User: The target is an archaeal ADP-ribose pyrophosphatase: MEHQRPRITAAVLVEKDGKFLLAERNKQNYNGYWVIPGGGVQFGETLKDAAVRELKEETNIDADIIKQICYKEIINVPGNYHSIVFYYLAKPKNNNIKAKGDVSQAKFFSIEEIKKLKIAESVELVLKEAGFWK

The starting nanobody, numbered sequentially, is: QVQLQESGGGLVQAGGSLRLSCAASGSISSFNEMGWYRQAPGKLRELVAAILKDRSTNYADSVKGRFTISRDNAKNTVYLQMNSLKAEDTAVYYCNALLVLGNREFDYWGQGTQVTVSS

Computed backbone of the complex, before any changes:
């Protein structure tokens, strides 16, 4: 079949004591952009399970989903990429952060600290939607 | 699709200068970052210099003080001024544009331009 279809992505904003877990993308080239952890939903997997699985794979954090915050459409035809991304709010079940795979660092940040980071636009937008951005 | 074309490379004596240009086929104002990378034979590609939307810059330690990156959004062009060149600066220099959407990064690369510094 020749039809391309959007992928489904699930990501999770983990909050503890007014701080938020972000992950720095791990690339061969120098790169310091921080993102909300997440990734592709696998066939047969729910959105919530994918969010939790990706969080664990990238950061070693287990979390309990609280609610869905929002979704966003990411469309980059020149980059051959189309995704619908579902964002969840969660609380961590552990604090043993360990960056893995596609993530070079993972850390909890306050809002004031986030404003000083190189962040993906979605970080600010999702934090605003969840009511945390000031 | 955005295309990046480098120019300004060539052969230069140690201690000399070159100015590289990277012309984009479309607007560069939306990219999160643009930069220059270099690769010598048998080595990994490494960051040389980057410039962000807000014009803040980042340099590899090996070139700091000698190289200057700048951008001209009106001309859709990024420049690398290379001064006090050394033999170890010999490499293919690549222009890069980075677009960050969601948790995904999209890199666009030029074809590269050779810089050779003779001692």

Model: All structures and outcomes here are computed predictions, not measurements.

User: The binder's Glu33, in CDR1, forms a salt bridge with target Lys118, and its Glu105, in CDR3, rests against target Arg25. What is the verdict on Glu33Lys with Glu105Arg?

Model: Strongly unfavourable; predicted binding drops sharply, and no reliable pose emerges. Both swaps put positive charge beside positive target residues, so repulsion is plausible, though their effects can't be separated.

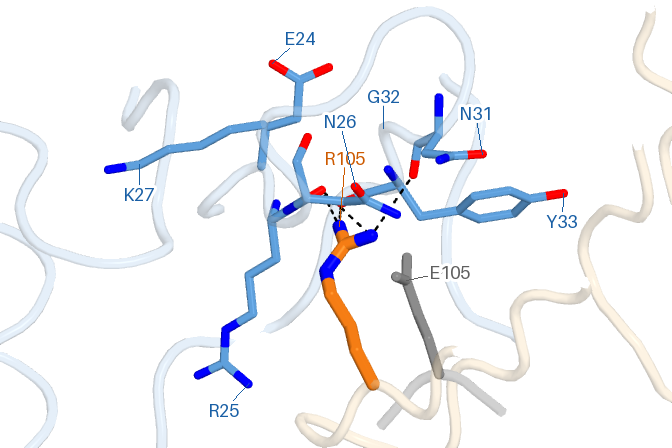
Glu105Arg near target Arg25, Lys27 and Tyr33, with the old side chain gray, the new one orange and the target blue. Only one of the repeated predictions is pictured each time, with dashes for its possible hydrogen bonds; the text goes by what most predictions agree on, which may be fewer bonds.

User: Could the uncharged pair Glu33Thr and Glu105Tyr, at those same contacts, weaken the interaction?

Model: Yes, it likely weakens it greatly, leaving the pose uncertain. No positive charge is added, which suggests that at least one glutamate is useful in itself.

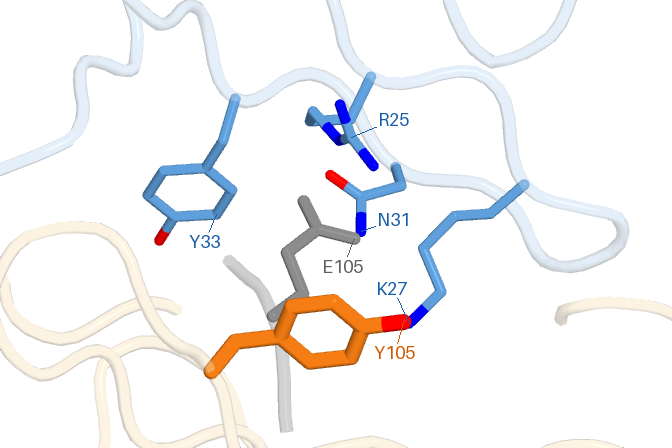
Glu105Tyr, overlaid on the earlier pose, near target Arg25 and Lys27.

User: Binder Leu101, in CDR3, lies against target Ile74 and Asn76. Does Leu101Asn tighten or loosen the modelled complex?

Model: It loosens it greatly, with no dependable placement. A short polar amide is probably a poor partner for the hydrophobic Ile74.

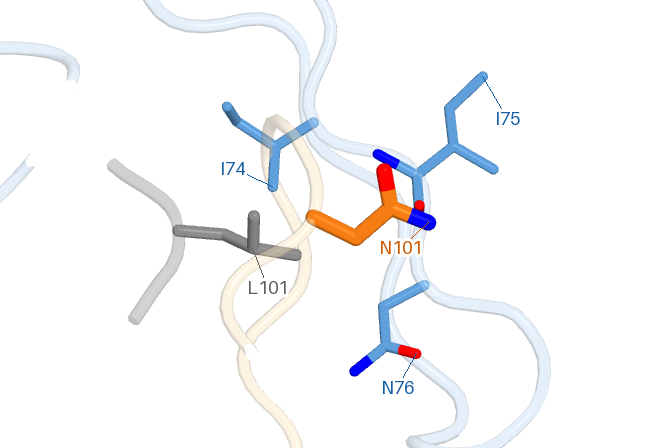
Leu101Asn, overlaid on the earlier pose, near target Ile74 and Asn76.

User: The backbone of binder Gly102 hydrogen-bonds to target Ser122. Does Gly102Ala hold on more tightly?

Model: Seemingly not; its predicted grip stays similar. The backbone bond survives, so a methyl group appears to fit without adding anything. The starting sequence remains the working design.

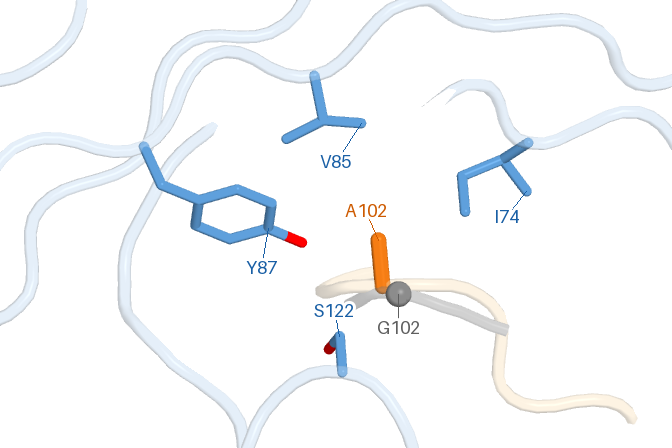
Gly102Ala near target Ile74, Tyr87 and Ser122.

User: Binder Phe106, in CDR3, sits against target Asn76 and Tyr81. Is Phe106Tyr predicted to be the better binder?

Model: No, predicted far worse, and without a trustworthy pose. The added hydroxyl may lack room or a bonding partner, but the contacts don't explain so large a loss.

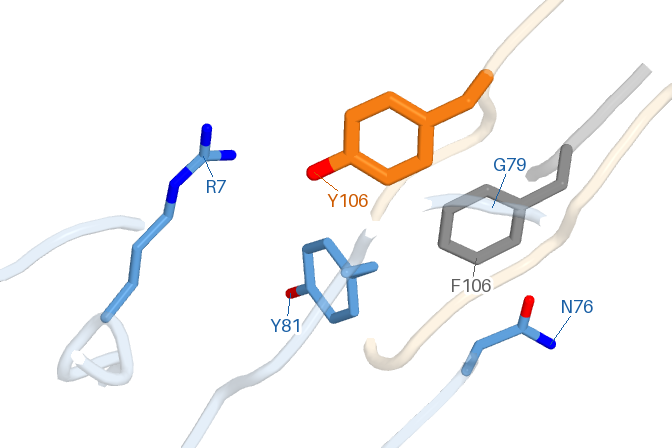
Phe106Tyr near target Asn76 and Tyr81.

User: Binder Asn103, in CDR3, touches target Val35 and hydrogen-bonds to the Gly38 backbone, while binder Glu105 meets target Arg25. True or false: Asn103Tyr with Glu105Gly weakens binding.

Model: True, it is predicted to become much weaker, with no settled pose. The ring could crowd the target's backbone, and glycine removes an acid and makes the loop floppier. Either could be responsible.

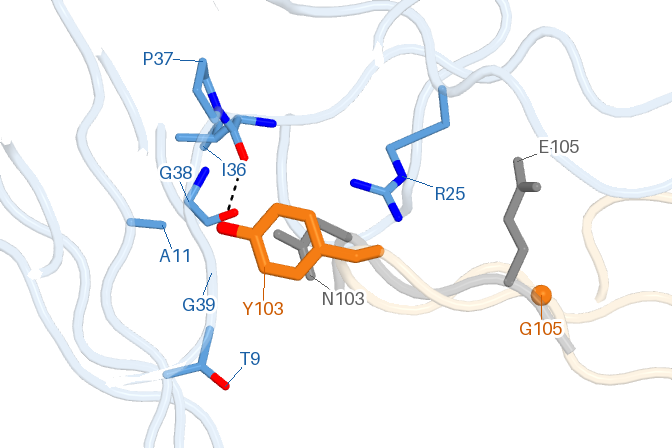
Asn103Tyr and Glu105Gly, with target Arg25, Ile36 and Gly38.

User: Binder Leu98, in CDR3, leans on target Tyr33. What verdict would you give Leu98Ala?

Model: Favourable; predicted binding goes up, and this becomes the working design. Ala98 only grazes target Lys27, but other contacts shift. Binder Asn96 gains a hydrogen bond to Lys27, binder Leu101 reaches target Tyr81, and binder Tyr37 replaces Leu47 against target Tyr30. Binder Tyr108 loses its hydrogen bond to target Asn76. Removing bulk may let the nanobody settle more comfortably.

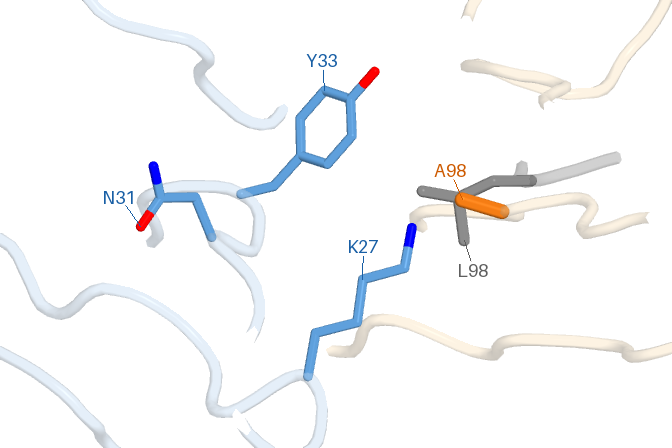
Leu98Ala near target Lys27, Asn31 and Tyr33.

User: Binder Asn96, at the base of CDR3, now bonds to target Lys27, and binder Asn103 contacts target Arg25, Val35 and Gly38. Could Asn96Asp with Asn103His weaken the interaction?

Model: Yes, it likely weakens it severely, and the pose is unresolved. Histidine may fit badly, or aspartate may disturb the loop's base; this pair can't tell us which.

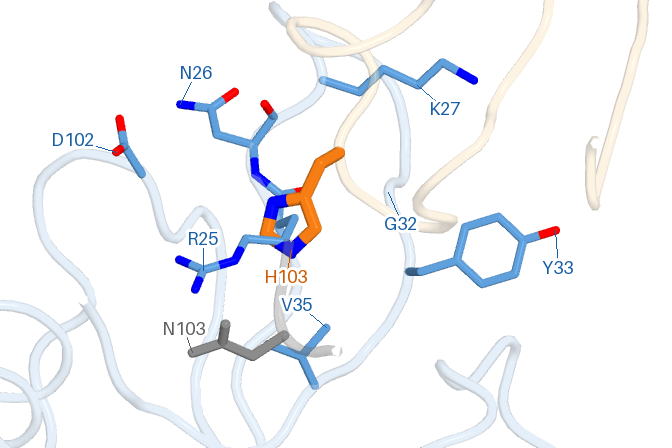
Asn103His, overlaid on the earlier pose, near target Arg25 and Val35.

User: Binder Leu101 now touches target Ile74, Asn76 and Tyr81. In the model, does Leu101Glu tighten or loosen the complex?

Model: It loosens the complex. Glu101 still touches Ile74 and Tyr81 and hydrogen-bonds to Asn76. Elsewhere, binder Leu47 regains target Tyr30, while binder Glu33 loses a hydrogen bond to target Tyr33. Glutamate's longer chain may preserve packing that asparagine could not, but its charge probably suits this patch less than leucine does.

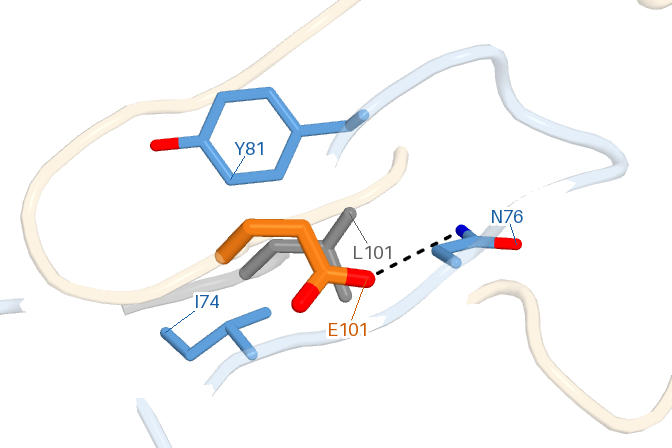
Leu101Glu near target Ile74, Asn76 and Tyr81.

User: Binder Leu99, in CDR3, only brushes target Asn76 and Gly79. Does Leu99Tyr hold on more tightly?

Model: Seemingly not; its predicted grip loosens. The ring makes the same faint contacts. Binder Asn103 gains a hydrogen bond to the backbone of target Ile36, but binder Glu33 loses its bond to target Tyr33. The extra bulk may nudge the pose without adding useful packing.

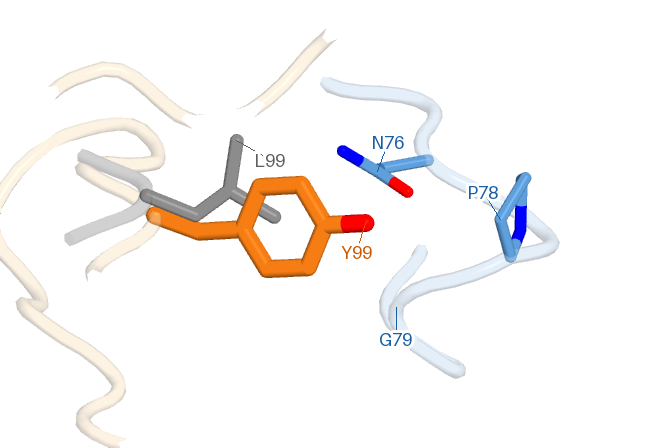
Leu99Tyr near target Asn76, Pro78 and Gly79.

User: Binder Leu52, in CDR2, just skims target Tyr33. Binder Asn103 touches target Val35 and Gly38, with hydrogen bonds to Arg25 and Gly38. Is Leu52Ile with Asn103Glu predicted to bind better?

Model: Yes, predicted far better, and both swaps join the working design. Ile52 still only skims Tyr33. Glu103 keeps its backbone bond to target Arg25, lies against Val35, Ile36 and Tyr87, and hydrogen-bonds to Tyr87, Ser122 and the Ile36 backbone.

Binder Glu33 also gains a salt bridge to target Lys27. In the framework, Tyr37 moves from target Tyr30 to Lys27, and Arg45 meets target Gln28. Glutamate's reach and ability to accept several hydrogen bonds could explain the gain, but neither swap is tested alone.

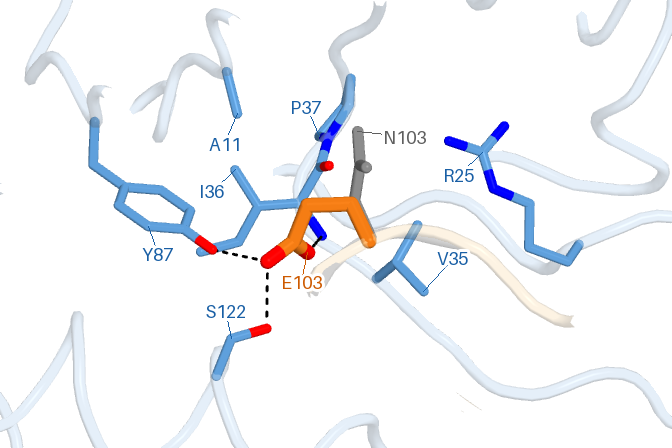
Asn103Glu near target Val35, Ile36, Tyr87 and Ser122.

User: Binder Glu33 now bridges target Lys27 and Lys118 and hydrogen-bonds to target Tyr33. True or false: Glu33Arg weakens binding.

Model: True, the predicted binding becomes far weaker, with no credible pose. Arginine between two lysines presumably turns attraction into repulsion.

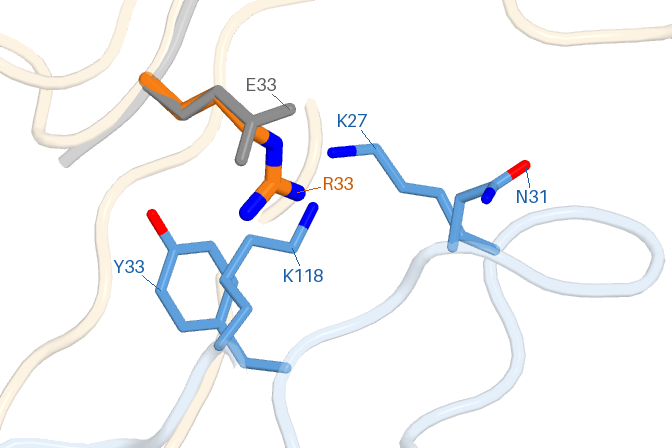
Glu33Arg, overlaid on the earlier pose, near target Lys27, Tyr33 and Lys118.

User: With binder Glu33 pairing with those lysines and Gly102 bonding to target Ser122, what is the verdict on Glu33Tyr plus Gly102Trp?

Model: Strongly unfavourable; predicted binding falls steeply, and the placement is unclear. Tyrosine can't form the salt bridges and tryptophan may not fit, so either could be the cause.

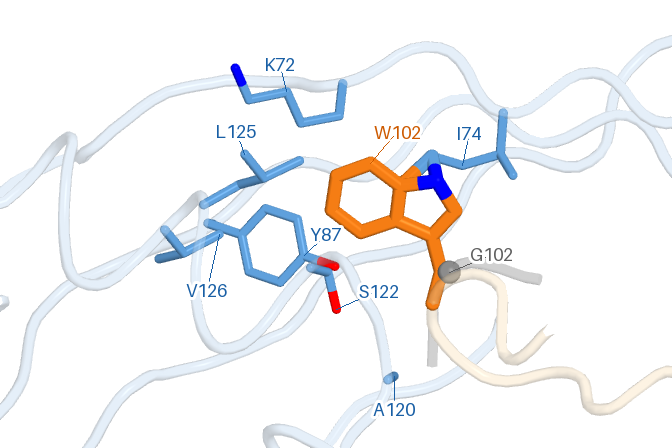
Gly102Trp near target Ile74, Tyr87 and Ser122.

User: Binder Glu105 lies against target Arg25 and Tyr33, forms a salt bridge with Lys27 and hydrogen-bonds to the Tyr33 backbone. Could Glu105Asp weaken the interaction?

Model: Yes, it likely weakens it greatly, leaving no firm pose. The charge is unchanged, so length seems to matter: one carbon shorter, aspartate may not reach the same partners.

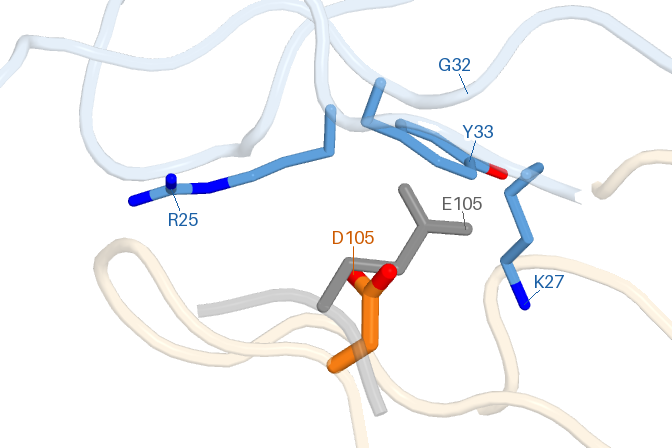
Glu105Asp near target Arg25, Lys27 and Tyr33.

User: Binder Leu101 still covers target Ile74, Asn76 and Tyr81. Does Leu101Pro tighten or loosen the modelled complex?

Model: It loosens it drastically, and no convincing pose appears. Proline is nonpolar but lacks leucine's reach, and its constrained backbone may distort the loop.

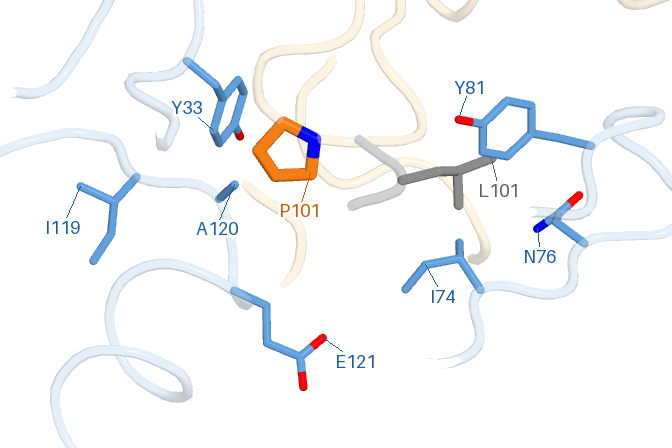
Leu101Pro, overlaid on the earlier pose, near target Ile74, Asn76 and Tyr81.

User: Binder Gly102 keeps its backbone bond to target Ser122. Does Gly102Tyr hold on more tightly?

Model: Seemingly not; its predicted grip loosens sharply, and the pose is doubtful. Since alanine is tolerated earlier, there is probably room for a methyl group but not a ring.

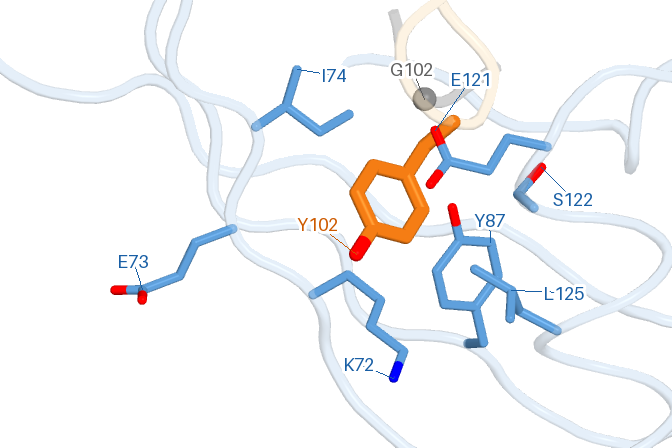
Gly102Tyr near target Ile74, Tyr87 and Ser122.

User: Binder Glu33 contacts target Lys27, Tyr33 and Lys118. Is Glu33Leu predicted to be the better binder?

Model: No, predicted far worse, without a reliable placement. Leucine is similar in size and uncharged, which suggests the carboxylate's salt bridges and hydrogen bond are what count.

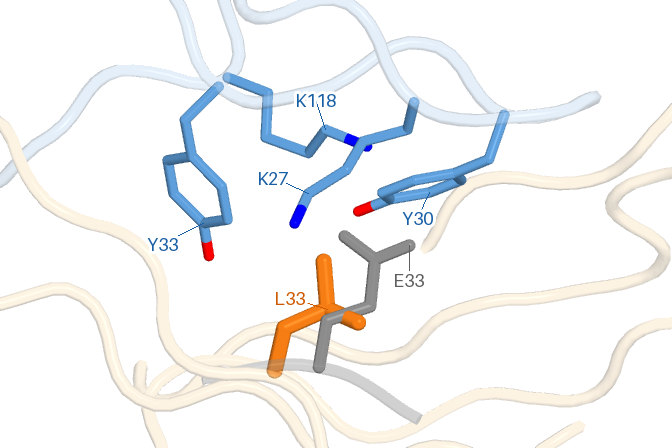
Glu33Leu near target Lys27, Tyr33 and Lys118.

User: Binder Asn96 hydrogen-bonds to target Lys27. True or false: Asn96Asp alone weakens binding.

Model: True, it is predicted to become much weaker, with no dependable pose. An acid beside lysine looks attractive, but binder Glu33, Glu105 and Asp107 already pair with Lys27, so another may crowd like charges together. This swap could also account for the earlier loss alongside Asn103His, leaving histidine's own effect unknown.

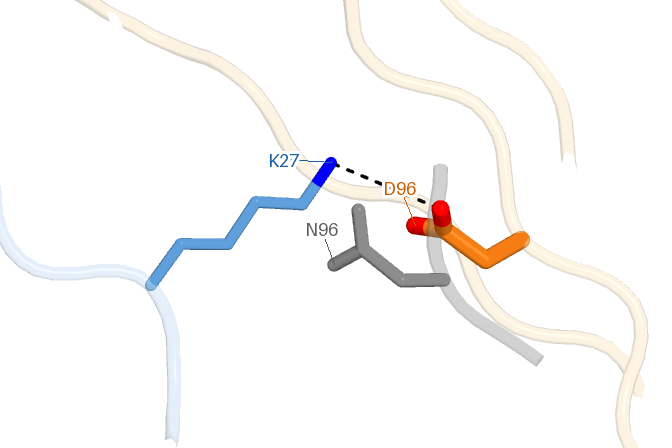
Asn96Asp near target Lys27.

User: Which design comes out best, and what does this target want?

Model: The best carries Leu52Ile, Leu98Ala and Asn103Glu. It is predicted to bind far better than the start, with a confidently modelled interface: QVQLQESGGGLVQAGGSLRLSCAASGSISSFNEMGWYRQAPGKLRELVAAIIKDRSTNYADSVKGRFTISRDNAKNTVYLQMNSLKAEDTAVYYCNAALVLGEREFDYWGQGTQVTVSS

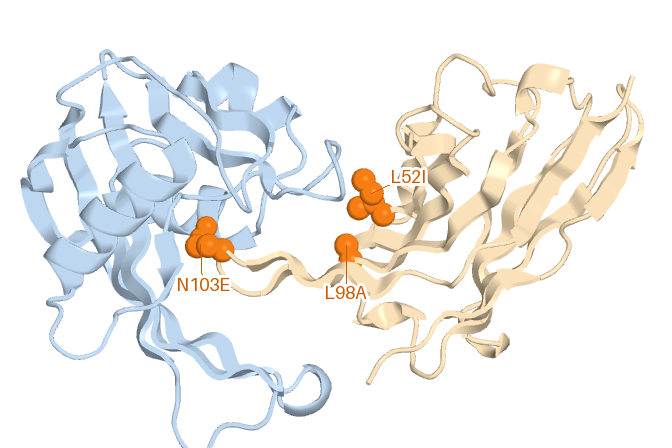
The whole final complex, with the target pale blue, the binder pale orange and the changed side chains as orange spheres.

The predictions favour an interface carried mainly by CDR3, with help from CDR1. Binder positions 33 and 105 want glutamate, facing target Lys27, Lys118 and Arg25, while position 96 does better as neutral asparagine than as another acid. Glutamate at 103, introduced together with Ile52, bonds to target Ile36, Tyr87 and Ser122.

On the binder, the predictions also favour leucine at 101 against target Ile74 and Tyr81, phenylalanine at 106 against Tyr81, a small alanine at 98, and glycine or alanine at 102. They argue against removing or reversing the charge at 33, shortening the acid at 105, placing polar residues or proline at 101, and putting tyrosine at 99, 102 or 106.